# Interface mutations in a nanobody against an Alteromonas HTH protein

The target is the HTH araC/xylS-type domain-containing protein from an Alteromonas species.

Target sequence: MARPKRFNTAQDFELQLSRIIEGLIDYHSRLPELERKDIQVAQIAEKLGVSINTLRRWCQEFSGVSAREFLAIYRVEKAKLLLKSGFKSSDVAHQLAFTEHKTFSALFKRHAHKTPSNFANYLFSAETSFLLSTRNYKAIKCLE

Starting nanobody, numbered sequentially along the chain: EVQLVESGGGLVQAGGSLRLSCVASGITIENLVLAWYRQPPGNERDWVATIYGHMTSYADSVKGRFTVSRDNAKNTLYLQMNSLEPEDTATYYCWDADNDIWGQGTLVTVSS

Folding the sequences together gives this model.
Amino acid sequence: MARPKRFNTAQDFELQLSRIIEGLIDYHSRLPELERKDIQVAQIAEKLGVSINTLRRWCQEFSGVSAREFLAIYRVEKAKLLLKSGFKSSDVAHQLAFTEHKTFSALFKRHAHKTPSNFANYLFSAETSFLLSTRNYKAIKCLE
Amino acid sequence: EVQLVESGGGLVQAGGSLRLSCVASGITIENLVLAWYRQPPGNERDWVATIYGHMTSYADSVKGRFTVSRDNAKNTLYLQMNSLEPEDTATYYCWDADNDIWGQGTLVTVSS
């Protein structure tokens, strides 16, 4: 008797992983300051109902990046959207469940090739209305 | 299929109020970056407001008069518009920034 696959495509896996990450971001960002901790890969595995080793194998098979890296990319892309809407870098870091702003800034710079401040300043300089248009949001989203 | 459907537009006199709704189907809105834009007749779309989690941001032209909110249980985004001015006349669109999905728009006309 054949069992259905847990995931049929990379897209199915990445969608489910993103939903779990969204839930963890929401949970951790609402915690009191003294209770805040960074999101752990073990929590992602737990929400999927699998071991860390299984999650590692699935990430390799379906996404080609580690769960840690997928989380980083997800949070940076969300941060880009929020910075384009004029939110302060510190508020963005807090909302995306970073425990320290410097950790957020370093991760953002690694993936976006600009600091959060430089990215936000670029968007609000000579082309703010153009960069906030629907075409600019679409172009930035596709940079993954 | 993911859809966003705006409603609540209409004709209102200056100084009046309207509440726009944007009902989502096929997607859960709770953790999305959601925005309102407006397109005045013969002009480009202008950003109005954005909401994510508990954070909101507004264009200077609407601060203090407009409030964006969401009801996650109803999967609905709202724009409460108070102290309306003729310059607020536009088609209003909701936007899911995460997935680049737009509603069809709802027309607001503010008469002087």

All structures and binding effects described here are predicted by computation and have not been measured in the laboratory.

## CDR1 and CDR3 at the target's K78–L82 stretch

The first design carries V33R, which is best read as a large predicted loss for binding against the starting nanobody, the initial template. In CDR1, binder V33 rests against target L81 and L82, whereas the arginine variant cannot be placed reliably on the target. A long, charged side chain probably suits this hydrophobic helical surface poorly.

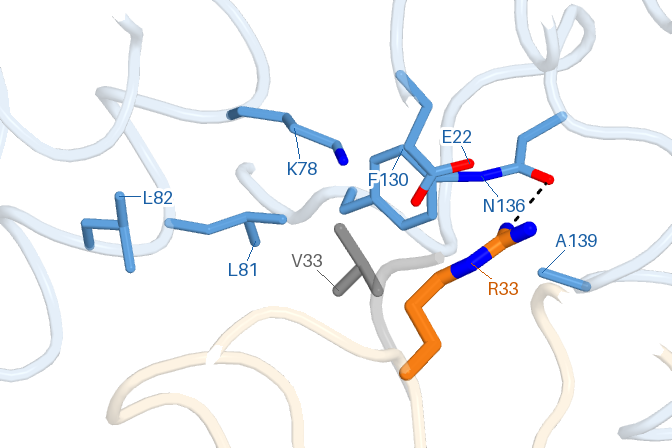
V33R near target K78, L81 and L82, with the old side chain in gray, the new one in orange and target residues in blue. Here and below, any dashes link polar atoms that lie close in one sampled model; some don't hold up in repeat predictions, and the text doesn't count them.

In a word, the predicted effect of D98E is neutral. Either acid at this CDR3 position forms a salt bridge with target K78. Glutamate also reaches target L81, while binder W47 gains contact with target S85 and binder Y52 a hydrogen bond to target E22. The new carboxylate lies near that same acidic E22, which may offset these additions. The template keeps aspartate.

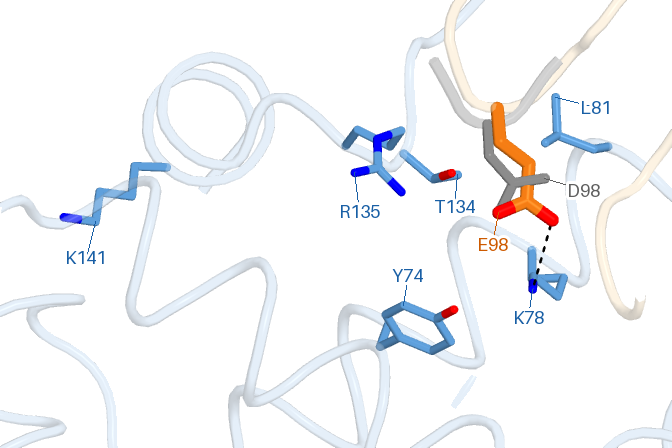
D98E beside target Y74, K78 and L81.

## The CDR2 face and its neighbouring loops

What L32E+S57L does to modelled binding, relative to the template, is essentially nothing. In CDR1, binder L32 only grazes target K78, and its replacement brings a like charge near target E22. In CDR2, leucine gives up the serine's hydrogen bond to the target S85 backbone but lies against G86 as well as F87. The binder shifts, and its T50 loses a hydrogen bond to target S85. Added packing may balance these costs, and neither mutation is retained.

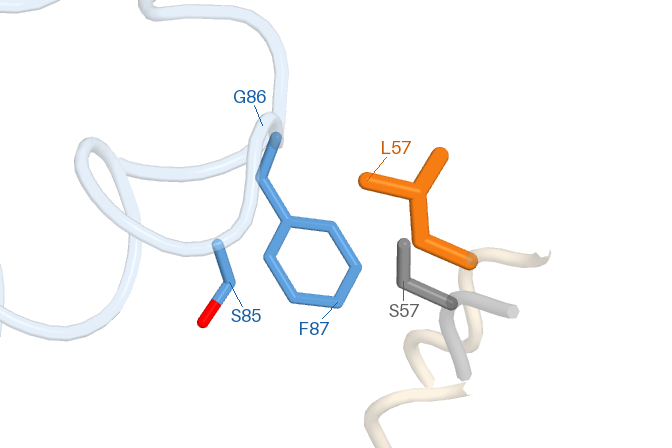
S57L beside target S85, G86 and F87.

Compared with the template, Y52V+H54Y produces far looser predicted binding. Within CDR2, Y52 normally sits against target K78, L82, Q95 and L96, and H54 forms a hydrogen bond with target R30. The variant has no credible bound arrangement. Valine is probably too short to replace the tyrosine ring, although the paired mutations cannot be separated.

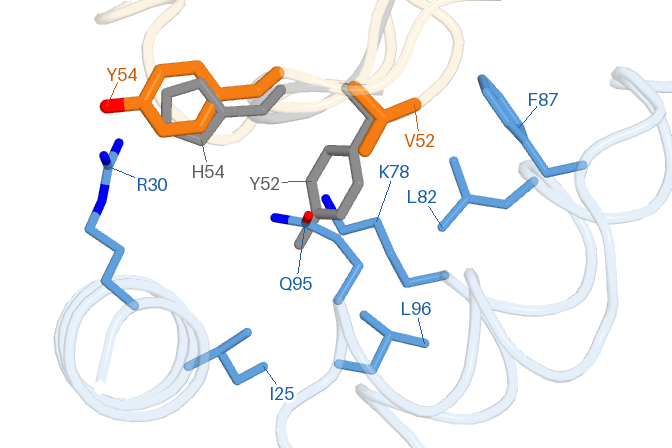
Y52V+H54Y laid onto the template's pose, near target R30, K78, L82, Q95 and L96.

T50K+M55R amounts to a large loss for computed binding. In the template's CDR2, T50 bonds to target S85 and touches F87, while M55 lies across target L82, F87, D91 and Q95. The modelling finds no convincing complex for the variant, plausibly because both new positive charges would have to shed water against a partly hydrophobic surface.

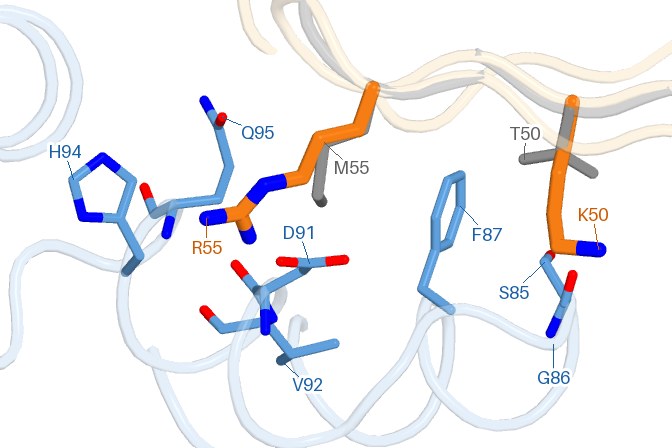
T50K+M55R near target S85, F87, D91 and Q95.

Put briefly, T50W is predicted to be much worse. The binder's small threonine fits beside target S85 and F87, but with tryptophan the binder's placement becomes uncertain. This single mutation suggests that position 50 has little room for a bulky ring.

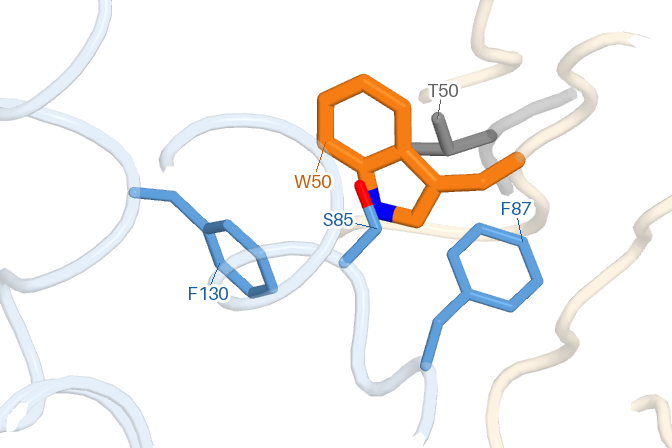
T50W beside target S85, F87 and F130.

The expected effect of V33W+Y52V, relative to the template, is to reduce binding sharply. Binder V33 and Y52 both contact target L82, and enlarging one while shrinking the other leaves no dependable pose. Bulk apparently cannot simply be moved from CDR2 to CDR1, though either mutation could account for the result.

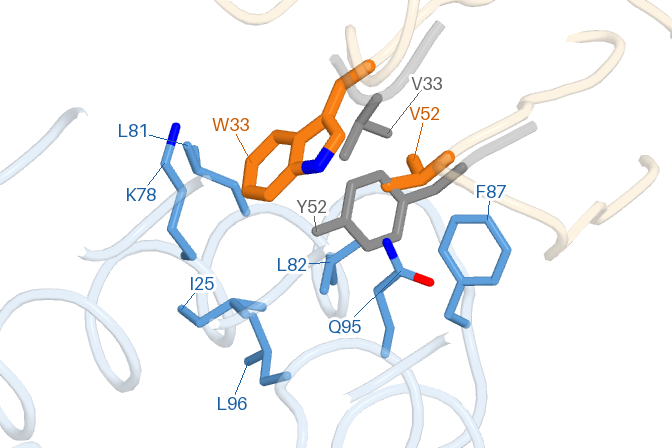
V33W+Y52V around target K78, L81, L82 and L96.

Set against the template, D100L yields about equivalent predicted binding. The CDR3 aspartate only brushes target T134, and after a shift in pose the leucine is similarly marginal at target S133. The position seems too peripheral for this change in chemistry to matter, and the template is unchanged.

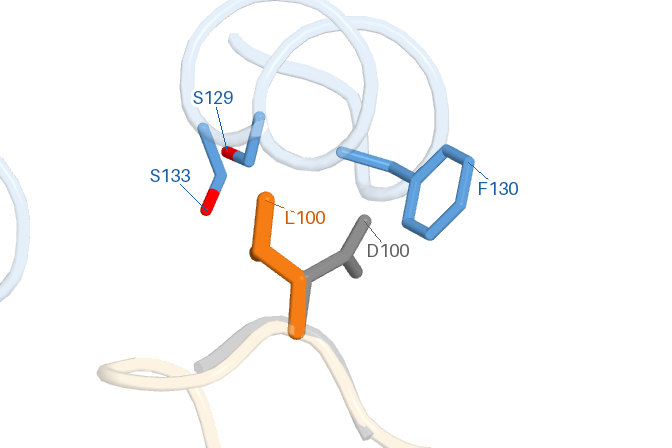
D100L near target S129, F130 and S133, with the old binder laid onto the new pose.

S57D registers as a large loss for modelled binding. Binder S57 forms a hydrogen bond with the target S85 backbone and leans on F87, whereas the aspartate variant has no well-defined placement. A carboxylate cannot donate a hydrogen bond and may be repelled by backbone carbonyl oxygens. Since leucine is tolerated in L32E+S57L, the negative charge is a likelier cause than the missing bond alone.

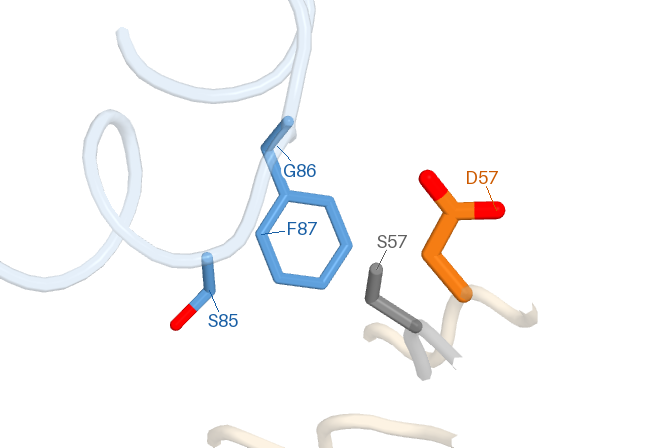
S57D beside target S85, G86 and F87.

In short, the prediction for T50V+M55T is much worse. Valine removes the hydroxyl that binder T50 offers target S85, and threonine shortens the side chain that spans target L82, F87, D91 and Q95. No trustworthy complex emerges. Lost reach at binder position 55 is a reasonable explanation, but this design does not isolate it.

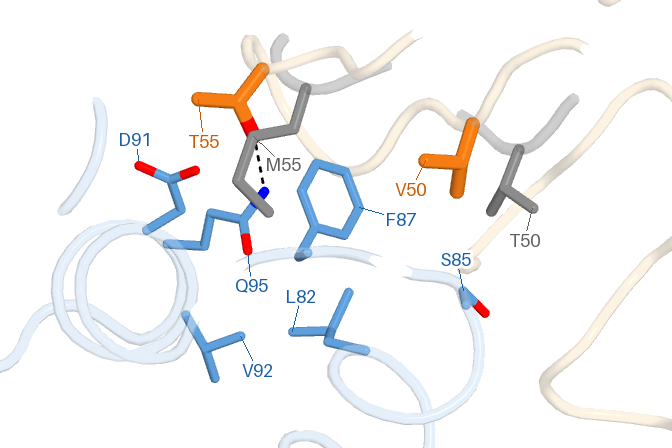
T50V+M55T near target L82, S85, F87, D91 and Q95.

What M55I+D98Y does to predicted binding is reduce it. Binder I55 keeps the methionine's contacts with target F87 and Q95 but loses L82 and D91. Binder Y98 forfeits the salt bridge to target K78 and scarcely reaches L132. As the pose shifts, binder T50 loses its hydrogen bond to target S85, binder W47 moves against that serine, and binder Y52 bonds to target E22. These additions appear insufficient to replace the lost packing and charge pairing.

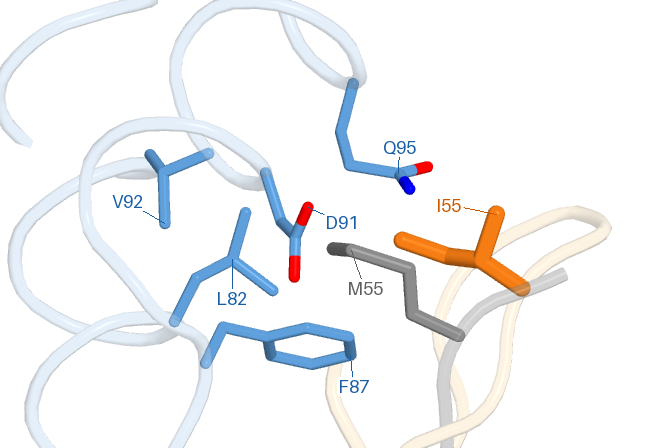
M55I among target L82, F87, D91 and Q95.

Relative to the template, T50L+Y52L gives far weaker computed binding. Both CDR2 positions become leucine, replacing the threonine at target S85 and the ring at target K78, L82, Q95 and L96. The binder can no longer be positioned with confidence, which suggests that hydrophobicity alone does not substitute for side-chain shape and polar groups.

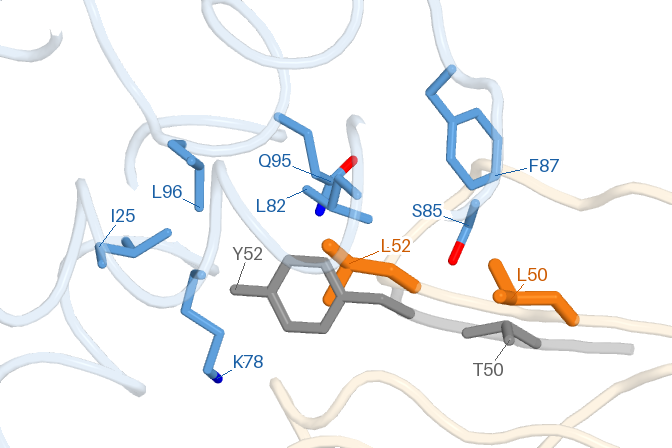
T50L+Y52L near target L82, S85, F87 and L96.

N31D+Y52F is best described as a large predicted loss for binding. In CDR1, N31 contacts target E22 and makes a backbone hydrogen bond to target K78. The variant's binding mode is unresolved. Aspartate may be repelled by target E22 and D26, while phenylalanine removes the hydroxyl of binder Y52, and either change could be responsible.

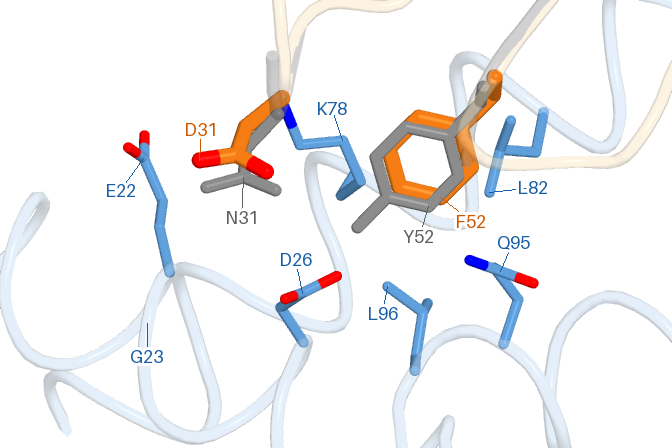
N31D+Y52F near target E22, D26, K78 and L82.

## The rim and centre of the interface

Summed up in a word, the prediction for S57R is better. Like serine, arginine bonds to the target S85 backbone and contacts F87, but it also bonds to the backbone of target G86 and packs against that residue. A long hydrogen-bond donor seems well suited to this junction of helix and loop. The gain comes despite a shift that costs binder T50 its bond to target S85 and binder A97 its packing against target L81. This design becomes the template.

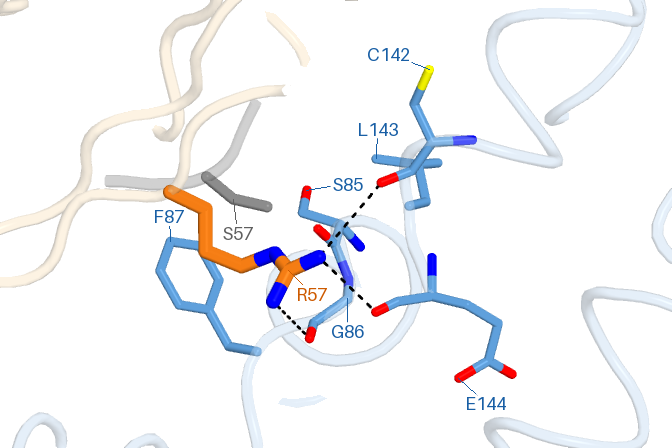
S57R beside target S85, G86 and F87.

The modelled effect of H54E+A97V on the new template is to improve binding. Binder H54, which here lies against target R30 and makes a backbone hydrogen bond to Q95, gives way to a glutamate that forms a salt bridge with R30. In CDR3, A97 hardly meets target L81, whereas valine settles against target Y137. Charge pairing and added hydrophobic contact may both contribute, and the mutations pass into the template together.

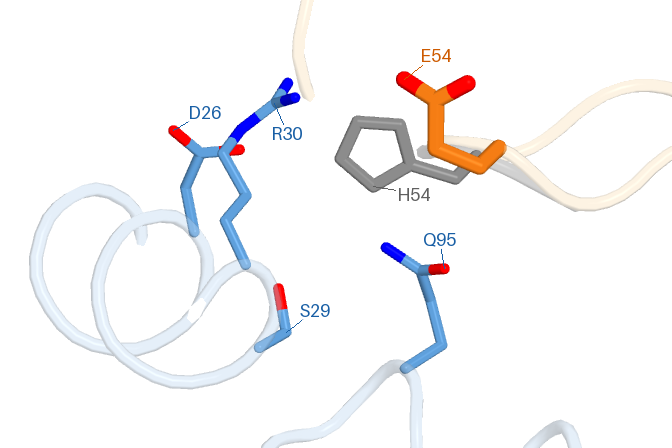
H54E near target D26, R30 and Q95.

Compared with this template, Y52M produces much looser predicted binding. Binder Y52 still contacts target K78, L82, Q95 and L96, and methionine leaves the complex without a reliable geometry. Here the effect belongs to position 52 alone, suggesting that a flexible hydrophobic chain cannot stand in for the broad, rigid tyrosine ring.

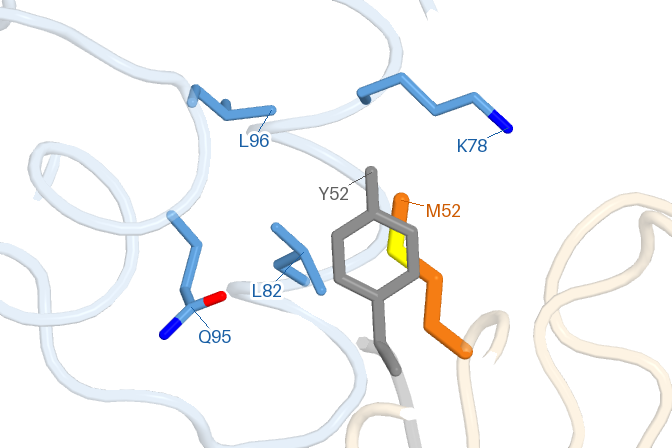
Y52M among target K78, L82, Q95 and L96.

N31F represents a predicted gain for binding. This CDR1 position loses its hydrogen bond to target E22 but keeps its packing there and its backbone bond to target K78, and the ring now extends to target D26. Phenylalanine probably covers more of the acidic helix without adding a repelling charge. The mutation joins the template.

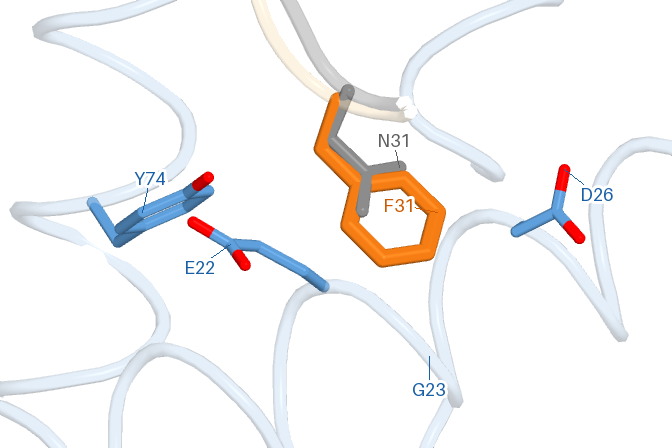
N31F beside target E22, G23, D26 and Y74.

In brief, Y52I+D98E is computed to be far worse. The template's Y52 fills the site between target K78, L82, Q95 and L96, while its D98 pairs with target K78 and touches L81. The variant yields no persuasive pose. Because D98E alone is neutral in the starting nanobody, loss of the tyrosine is the likelier cause, and the template stands.

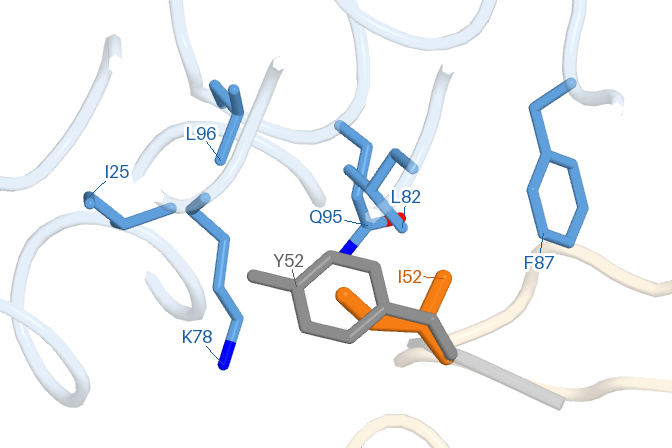
Y52I among target K78, L82, Q95 and L96.

## The interface as a whole

The best design carries N31F+H54E+S57R+A97V. It is predicted to bind far better than the starting nanobody, and its interface is modelled with confidence.

Final sequence: EVQLVESGGGLVQAGGSLRLSCVASGITIEFLVLAWYRQPPGNERDWVATIYGEMTRYADSVKGRFTVSRDNAKNTLYLQMNSLEPEDTATYYCWDVDNDIWGQGTLVTVSS

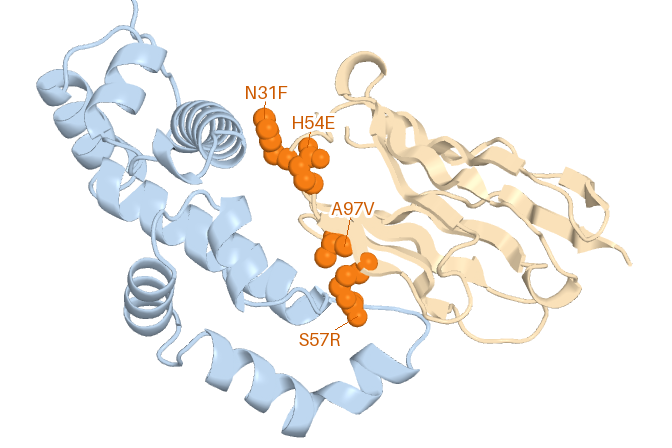
The final complex, with the target in pale blue, the binder in pale orange and the side chains of N31F+H54E+S57R+A97V as orange spheres.

The predictions favour a binder that preserves a close fit around target L82 and F87. That core consists of tyrosine at binder position 52, compact residues at 33 and 50, and probably the long methionine at 55. An acid at binder position 98 pairs with target K78, with aspartate and glutamate performing alike when compared directly.

Around this core, the models favour arginine at binder position 57 for the target S85 and G86 backbone, and phenylalanine at 31 against target E22 and D26. Glutamate at 54, facing target R30, and valine at 97, facing target Y137, are supported as a pair.

The predictions argue most consistently against replacing binder Y52, since every design lacking it fares far worse. They also disfavour bulky or positively charged residues at 33 and 50, aspartate at 57 and, on evidence from paired mutations only, aspartate at 31 or a shorter or charged side chain at 55.